# Designing a minibinder against a Gemmatimonadota DUF695 domain-containing protein

Target, a DUF695 domain-containing protein from a Gemmatimonadota bacterium: MHPVYRIDVARKLVTLYWQEFPTMAHLREVVEEAIADPEFHPGMNFLWDRKPGEPNTATLEYLRDAVYYLQVLADEIGPHAWAIVAHTPGDFGKARMLESMSDHGKVTIRAFQSTGDAEEWLRNPVRYEPIVVHFPARNPSSIHPGLASG

Starting binder: SSAERDAEAFREFFAQKPGLSEEKAREILETAMEMAEEAEDPEEAEKLKEIYREVFEGWLERRR

Modelled complex:
Amino acid sequence: MHPVYRIDVARKLVTLYWQEFPTMAHLREVVEEAIADPEFHPGMNFLWDRKPGEPNTATLEYLRDAVYYLQVLADEIGPHAWAIVAHTPGDFGKARMLESMSDHGKVTIRAFQSTGDAEEWLRNPVRYEPIVVHFPARNPSSIHPGLASG
Amino acid sequence: SSAERDAEAFREFFAQKPGLSEEKAREILETAMEMAEEAEDPEEAEKLKEIYREVFEGWLERRR
């Protein structure tokens, strides 16, 4: 009915776009369709290419649910990146909130104001950031895999 | 209500992020305030802003 994703095998990229701002259910459905597509392979990254001037109706509840979903997804398909293109200050602020909410996760989310910037970033495949657990009284290096093993 | 669910999401986020820097927390608060202004009902918007401020101030207080 509506093509809301496109897979570029050469670039290892799934591009998402919609006619309207998706509900959480529609977002899950489209991502699940893309992952089930025979052209999809683990290691592919995602681009949410929002159109200029398109309203962003995300609520805080939506943003929290989206981040949670994307982190669960990373457990299923492995580490990967999401670039979100947002064209207005308000749209960009919401995308930046997703970026901040995903901190320390297996998925890396980044907000951009132009498709070109997003695509440039995606050319340099992003490894998910190492999870660094910060406790007020703890040394961050205590998380390293080589726990005093020599 | 929608406002109640957003308030809950905001509370949960700050409760689950003890390592969040104050700079990032202020950026998140600022964005949440802007989102509250998107409500069509001015009373709902003001309620949300008050809740967000209270949650943020409580989070700051606990960090002392």
């Amino acid at each position: 009915m509506h093509p809301v994703y496109r897979i570029d095998v050469a670039r290892k990229l799934v591009t998402l776009y919609w006619q309207e701002f998706p509900t959480m259910a529609h977002l899950r459905e489209v991502v699940e369709e893309a992952i089930a597509d025979p052209e999809f392979h683990p290691g592919m990254n995602f681009l949410w290419d929002r159109k200029p001037g398109e309203p962003n109706t995300a609520t805080l509840e939506y943003l929290r649910d989206a981040v949670y979903y994307l982190q669960v997804l990373a457990d299923e398909i492995g580490p990967h990146a999401w670039a979100i293109v947002a064209h207005t200050p308000g749209d960009f602020g919401k995308a930046r909130m997703l970026e901040s909410m995903s901190d320390h996760g297996k998925v890396t989310i980044r907000a951009f104001q132009s498709t070109g910037d997003a695509e440039e970033w995606l050319r340099n495949p992003v490894r998910y950031e190492p999870i660094v657990v910060h406790f007020p009284a703890r040394n961050p290096s205590s998380i390293h895999p080589g726990l005093a093993s020599g | 209500s929608s406002a109640e669910r957003d308030a809950e999401a905001f509370r949960e986020f700050f409760a689950q992020k003890p390592g969040l820097s104050e700079e990032k927390a202020r950026e998140i608060l600022e964005t949440a305030m802007e989102m509250a202004e998107e409500a069509e009902d001015p009373e709902e918007a003001e309620k949300l802003k008050e809740i967000y401020r209270e949650v943020f101030e409580g989070w700051l207080e606990r960090r002392r």

All structures here, and all gains, losses and ties in binding, are computed rather than measured.

## Helix contacts and the connecting loop

The first design carries K24->L in binder helix 2, where the lysine only grazes target D103. Relative to the starting sequence, the variant is predicted to improve binding, and it becomes the parent sequence. L24 lies lightly against target R96 and S100. The pose shifts: binder K17 gains a hydrogen bond to the target S100 backbone and binder T31 reaches target K94, while binder M35 leaves target L63. The benefit may come from this reseating more than from the leucine's own contacts.

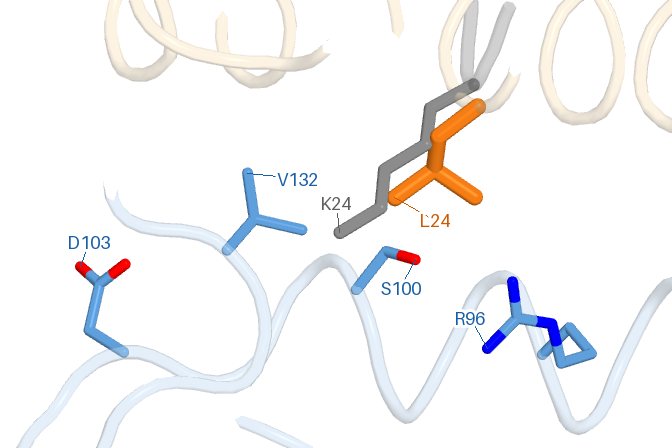
K24->L near target R96, S100 and D103, with the old side chain gray, the new one orange and target residues blue. Throughout, dashed lines are the polar contacts of just the one model drawn; a bond that most other predictions lack is treated as absent in the text.

D6->E lengthens an acidic residue in helix 1 that packs on target L60 and hydrogen bonds to the backbone of L60 and E61, close to the like charge of E61. The change is computed to be affinity-neutral, so the parent keeps D6. Glutamate preserves these interactions and adds packing and a hydrogen bond with target T59. The extra contacts may be offset by the cost of ordering a longer side chain.

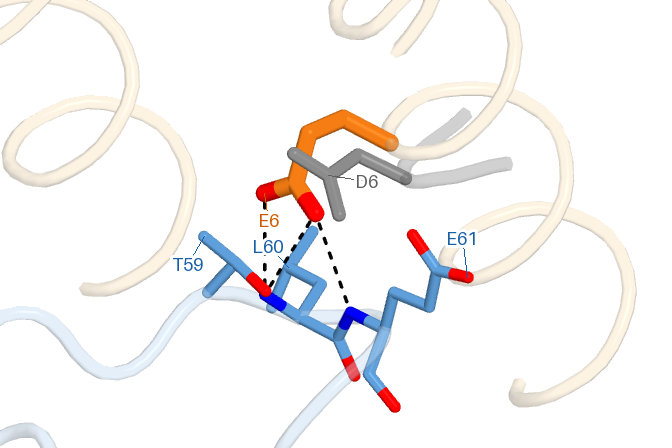
D6->E beside target T59, L60 and E61.

In K17->I + Y52->W, the loop lysine being replaced bonds to the target S100 backbone and forms a salt bridge with target D103, while the helix 3 tyrosine packs on target L60. All told, the variant is predicted to bind far more weakly and is set aside. The binder adopts a different pose, with I17 on target M97 and F135 and W52 on target P89 and G90. Lost polar anchoring or added bulk could each be responsible.

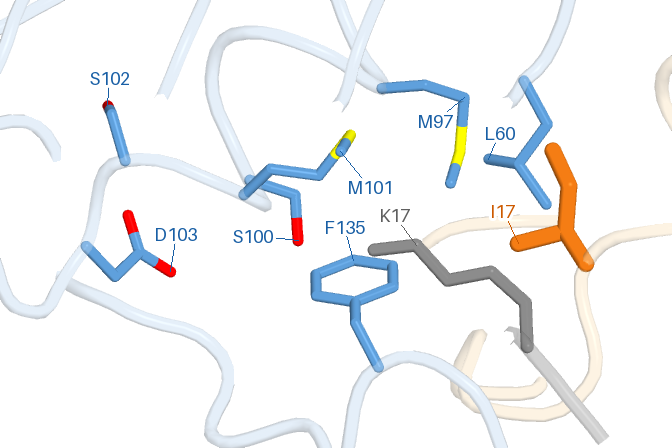
K17->I with target M97, S100, D103 and F135.

F13->E puts a carboxylate in helix 1 where an aromatic ring packs on target S100 and M101. Modelled affinity is greatly diminished versus the parent sequence, which stays in place. The pose shifts and E13 touches only target M101. A charge probably pays heavily for shedding water beside a methionine that cannot neutralize it.

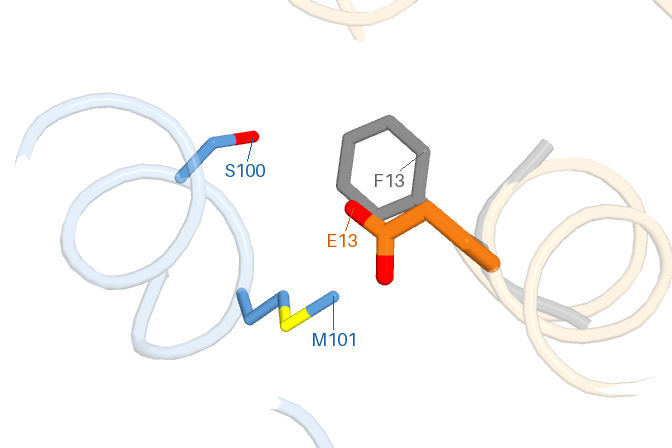
F13->E against target S100 and M101.

The next design combines L20->F + T31->N + R64->N. Binder L20 and R64 have no lasting target contact, whereas T31, in helix 2, packs on target G93, K94 and M97. The predicted effect is a sharp reduction in binding, and none of the changes is kept. In a shifted pose, N31 retains only target M97, F20 brushes target S100 and N64 stays uninvolved. Binder M35 regains target L63, but K17 loses its backbone hydrogen bond. A polar amide may suit the largely nonpolar site at position 31 poorly, although it is not tested alone.

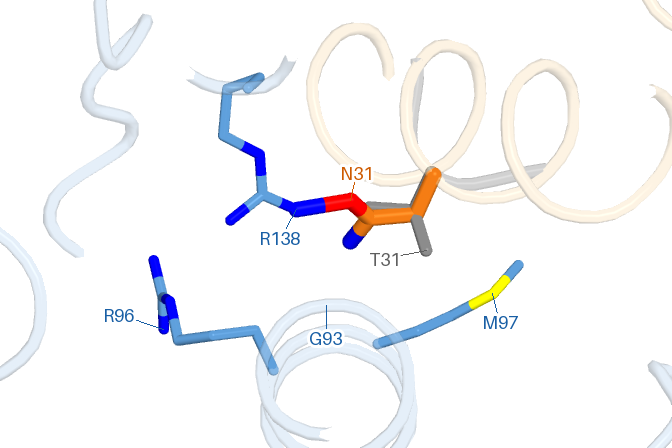
T31->N near target G93, R96 and M97, with the old binder laid onto the new pose.

E4->D + I28->L shortens a residue that makes no stable target contact and moves the branch point of one that packs on target M97. The pair is predicted to be affinity-enhancing and joins K24->L in the parent sequence. D4 remains off the interface, while L28 covers both target M97 and S100, and binder T31 slips off target K94. Leucine's shape and greater helix preference are plausible reasons, but this design cannot separate the two changes.

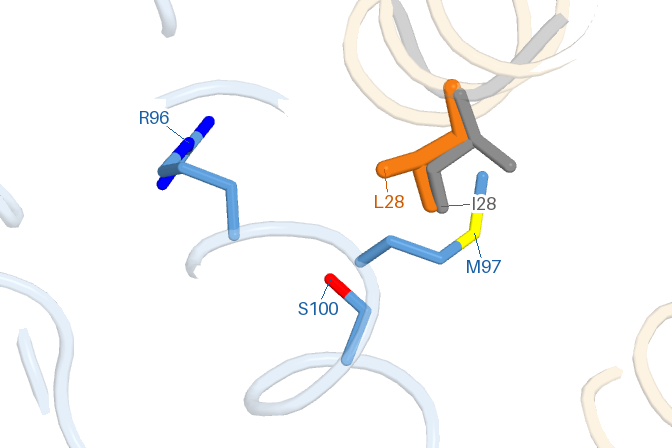
I28->L beside target R96, M97 and S100, with the old binder laid onto the new pose.

## The target's L60 region and flanking charges

A9->L + L24->I enlarges a helix 1 alanine that sits against target L60 and R64, and alters the leucine that skims target R96 and S100. Overall, this variant is expected to bind much more weakly and is dropped. The pose shifts, L9 packs only on target L60, and I24 only grazes target R96. The salt bridge from binder E12 to target R64 also disappears. Position 9 may have too little room for leucine, which would push helix 1 out of place.

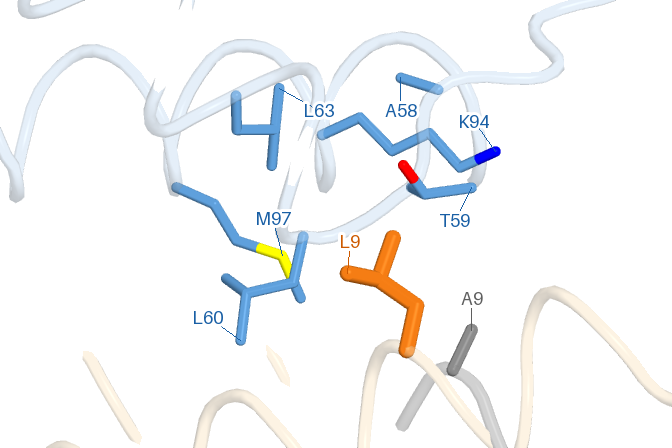
A9->L near target T59, L60 and L63, with the old binder laid onto the new pose.

With R5->I + F13->M, the binder gives up an arginine that packs and forms a salt bridge with target E61, and a ring resting on target M97, S100 and M101. Predicted affinity falls far below that of the parent sequence, which is retained. The binder docks differently: I5 meets target R64, while M13 packs on target R96 and M97 and makes a backbone hydrogen bond with S100. Losing a charge pair and a rigid ring together may leave helix 1 poorly located.

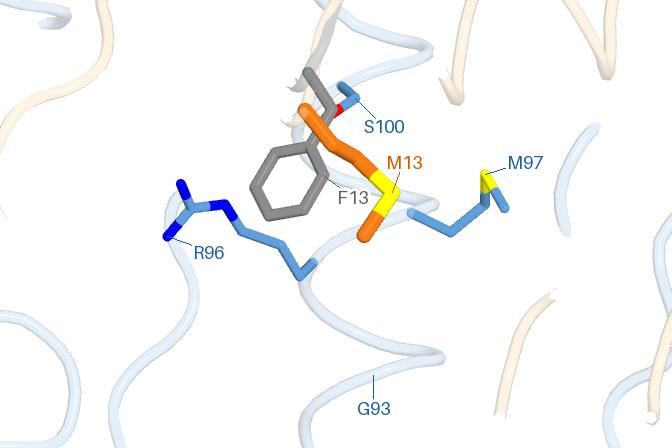
F13->M with target R96, M97 and S100, with the old binder laid onto the new pose.

R5->Y + E23->A + E38->A removes three charges. Binder R5 pairs with target E61, E38 pairs with target K94, and E23 has only a glancing contact with target N139. In the model, the variant reduces binding severely, so it is not carried forward. Y5 still packs on target E61 but cannot form a salt bridge, and neither alanine holds a contact. The pose shifts, and binder K17 loses a hydrogen bond to the target S102 backbone. The two missing salt bridges are the likeliest cause.

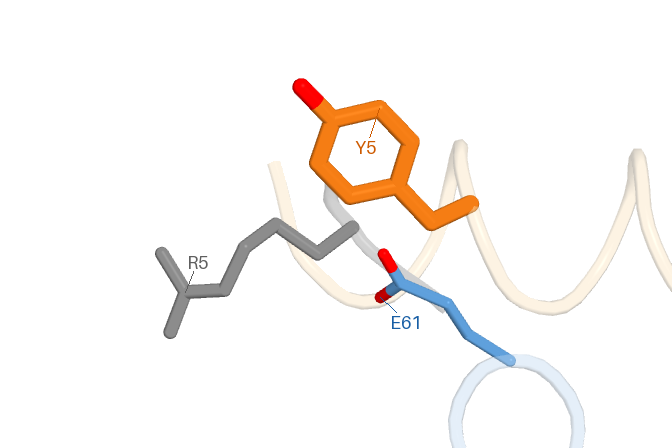
R5->Y beside target E61.

E27->K + M35->F alters helix 2, where E27 forms a salt bridge with target R96 and M35 packs on target T59, L60 and K94. The combination is computed to be strongly affinity-reducing and is discarded. K27 now places a positive charge near target R96, while F35 contacts target L60, L63, K94 and M97. As the pose shifts, binder L24 settles on target S100, but F13 leaves it and K17 loses both backbone hydrogen bonds. Repulsion, a ring less adaptable than methionine, or both could explain the result.

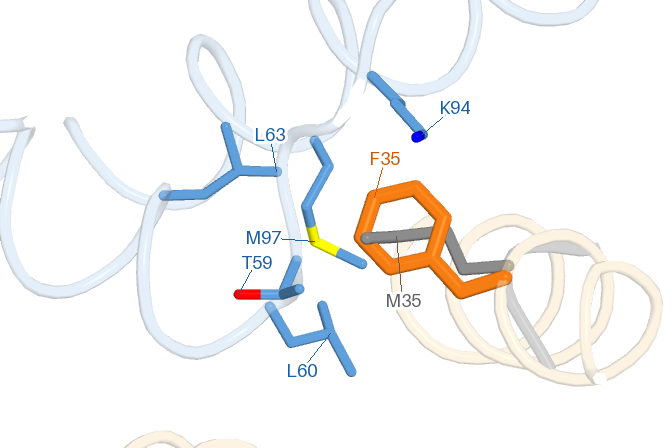
M35->F among target L60, L63, K94 and M97, with the old binder laid onto the new pose.

Another design brings together R5->I + E12->M + K17->Q. Binder R5 and E12 form salt bridges with target E61 and R64, and K17 packs on target M101 and bonds to the backbone of S100 and S102. On balance, the variant is predicted to bind far less strongly, leaving the parent unchanged. I5 merely packs on target E61, M12 finds no steady partner, and Q17 keeps only the S100 bond. Binder D6 also loses its bond to the target L60 backbone. Uncharged replacements appear unable to sustain this polar network.

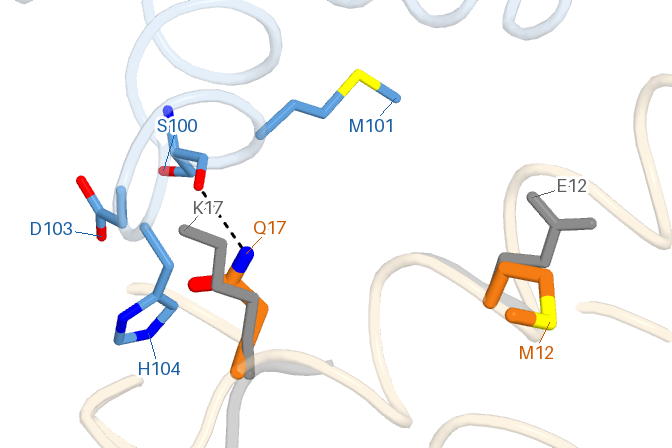
K17->Q and E12->M, with target S100, M101, D103 and H104 drawn and the old binder laid onto the new pose.

## The target surface from G93 to M101

F13->P + E23->D replaces the ring on target M97, S100 and M101 and shortens the glutamate that brushes target N139. Computed affinity is diminished versus the parent sequence, and neither change is adopted. P13 packs only on target M101 and D23 has no persistent contact, although binder F10 now reaches target M97. Proline covers less surface and may also strain helix 1.

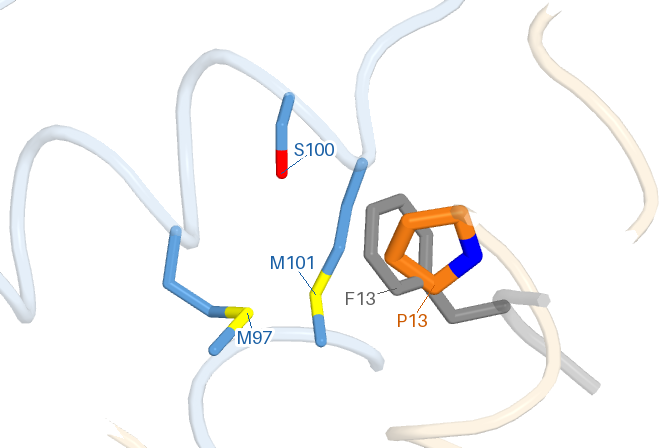
F13->P facing target M97, S100 and M101.

F13->G removes the side chain from the same patch of target M97, S100 and M101. The variant is predicted to reduce binding, so F13 stays. Glycine makes only faint contact with target S100 and M101, and lost packing and a more flexible helix probably both contribute. The penalty is milder than for glutamate in an earlier parent, suggesting that a gap here costs less than a charge.

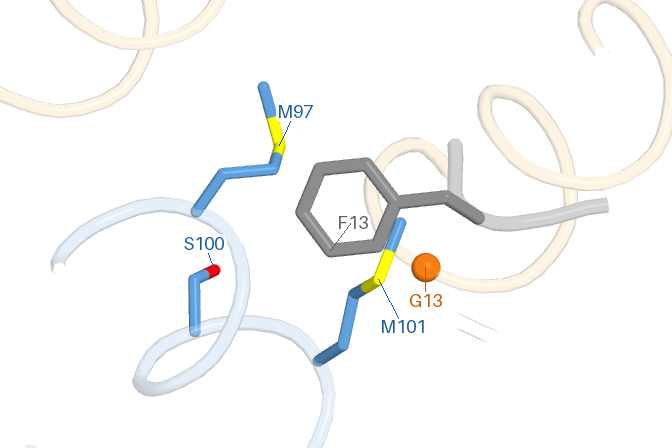
F13->G facing target M97, S100 and M101.

F13->Y + T31->S + M35->S changes three packing residues: F13 on target M97, S100 and M101, T31 on target G93 and M97, and M35 on target T59, L60 and K94. The set is modelled as severely affinity-reducing and is not kept. No reliable pose emerges, so new contacts cannot be assigned. Two small serines and an added hydroxyl plausibly leave too little nonpolar surface to hold the helices on the target.

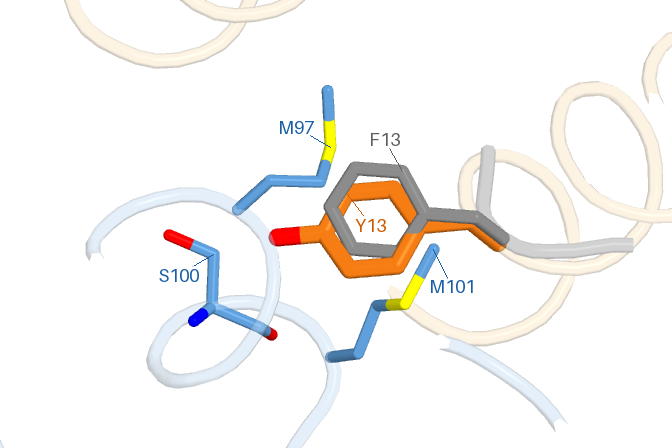
F13->Y near target M97, S100 and M101, with the variant laid onto the earlier design's pose.

F13->L + T31->I + Y52->L places aliphatic side chains at three sites. Binder F13 lies on target M97, S100 and M101, T31 on target G93 and M97, and Y52 on target L60. Taken together, the changes are predicted to make the binder hold the target more strongly, and all three enter the parent sequence. L13 packs on target M101, I31 keeps the threonine's partners, and L52 only skims target L60. Binder A32 now packs on target L60, while K17 loses its bond to the S100 backbone. Removing a hydroxyl beside target M97 and trimming two rings may let the helices seat better, though no single change can be credited.

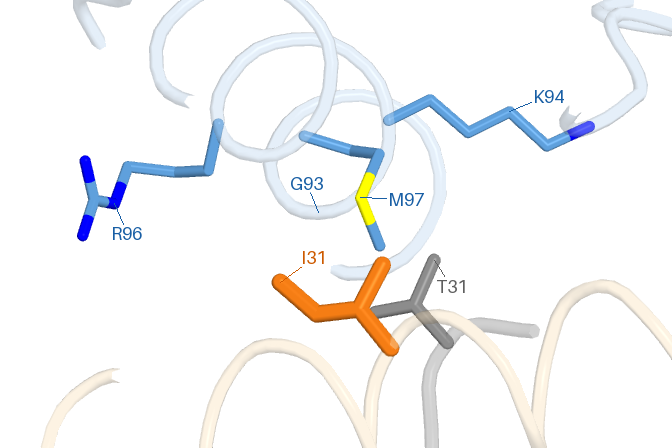
T31->I against target G93, K94, R96 and M97.

L13->A + E27->D + I31->F alters the leucine on target M101, the glutamate paired with target R96, and the isoleucine on target G93 and M97. Expected affinity is much lower than for the parent sequence, which stands. The model gives no trustworthy placement for this variant. Alanine may underfill its site, aspartate may fall short of the arginine, and phenylalanine may crowd the target helix, but these possibilities cannot be distinguished.

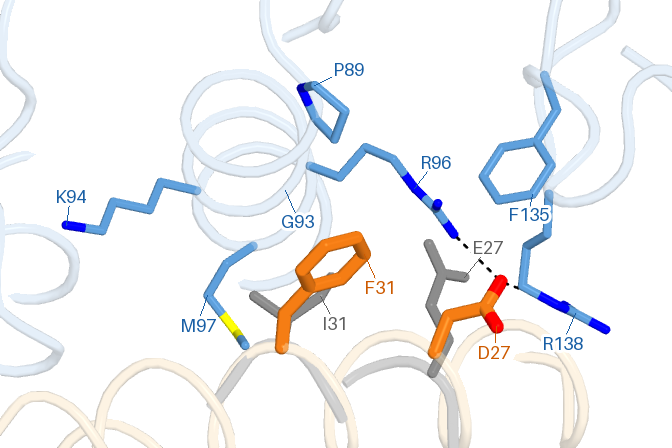
I31->F and E27->D near target G93, R96, M97 and R138.

## The helix 2 edge and the target's methionine pair

E23->Q neutralizes a helix 2 residue that has no regular target contact in this parent. Its predicted effect on binding is essentially nothing, and E23 is retained. The pose shifts, but glutamine also finds no stable partner, consistent with a peripheral position whose charge matters little.

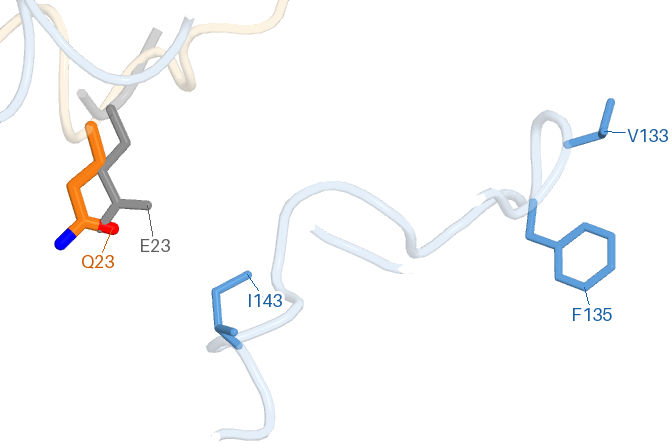
E23->Q with target V133, F135 and I143.

L28->I restores the starting residue where leucine packs on target M97 and S100. The reversal is computed to be affinity-reducing, so L28 stays. Isoleucine touches the same two residues, and binder K17 and L52 even gain packing on target M101 and L60, respectively. The contacts therefore do not explain the loss, which may reflect fit or helix preference. This single change supports leucine as a contributor to the earlier gain from E4->D + I28->L.

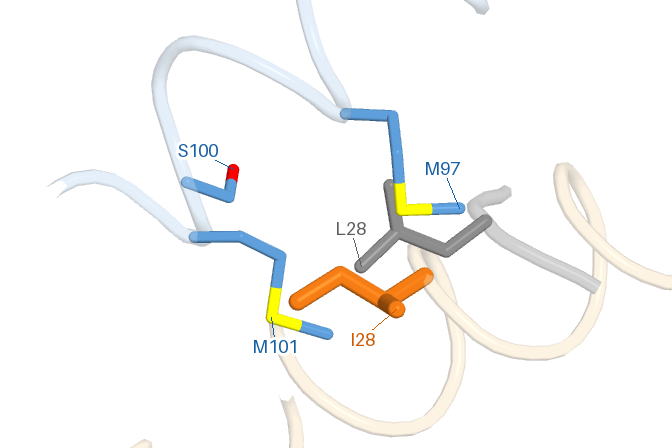
L28->I beside target M97, S100 and M101.

L13->S substitutes a small polar residue for the leucine packed on target M101. All told, the variant is predicted to bind more weakly and is not adopted. Serine scarcely reaches target M101, and a regained hydrogen bond from binder K17 to the target S100 backbone does not make up the difference. As with glycine, the likely cause is lost nonpolar packing.

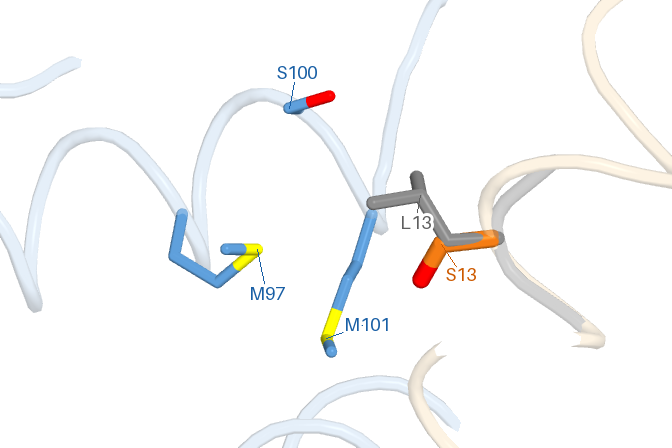
L13->S near target M97, S100 and M101.

## What the target favors

The best design carries E4->D + F13->L + K24->L + I28->L + T31->I + Y52->L. It is predicted to bind far better than the starting binder, with a confidently modelled interface.

Best binder: SSADRDAEAFRELFAQKPGLSEELARELLEIAMEMAEEAEDPEEAEKLKEILREVFEGWLERRR

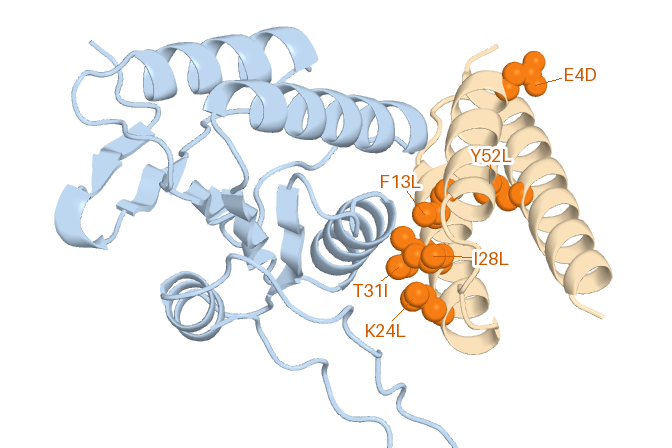
The whole final complex, with the target pale blue, the binder pale orange and side chains that differ from the start shown as orange spheres.

The predictions favor nonpolar packing on two target patches. Around target M97 and M101, the preferred binder residues are leucine at 13 and 28 and isoleucine at 31, with leucine at 24 at the margin. Phenylalanine also serves at 13, whereas glycine and serine weaken predicted binding and glutamate weakens it greatly. Around target L60, binder A9, F10, A32 and M35 supply the packing, and an acidic residue at 6, either aspartate or glutamate, bonds to the target backbone.

Complementary charges surround these patches. Binder R5, E12, K17, E27 and E38 pair with target E61, R64, D103, R96 and K94, respectively. Every design that replaces one of them is predicted to bind much more weakly, though always with other changes present. The same caveat applies to bulkier residues at 9 and 35 and to asparagine, serine or phenylalanine at 31. Position 23 tolerates losing its charge. Overall, the predictions favor keeping the salt bridges and filling the center with moderately sized hydrophobic side chains, while avoiding gaps, crowding and charge against the target's methionines.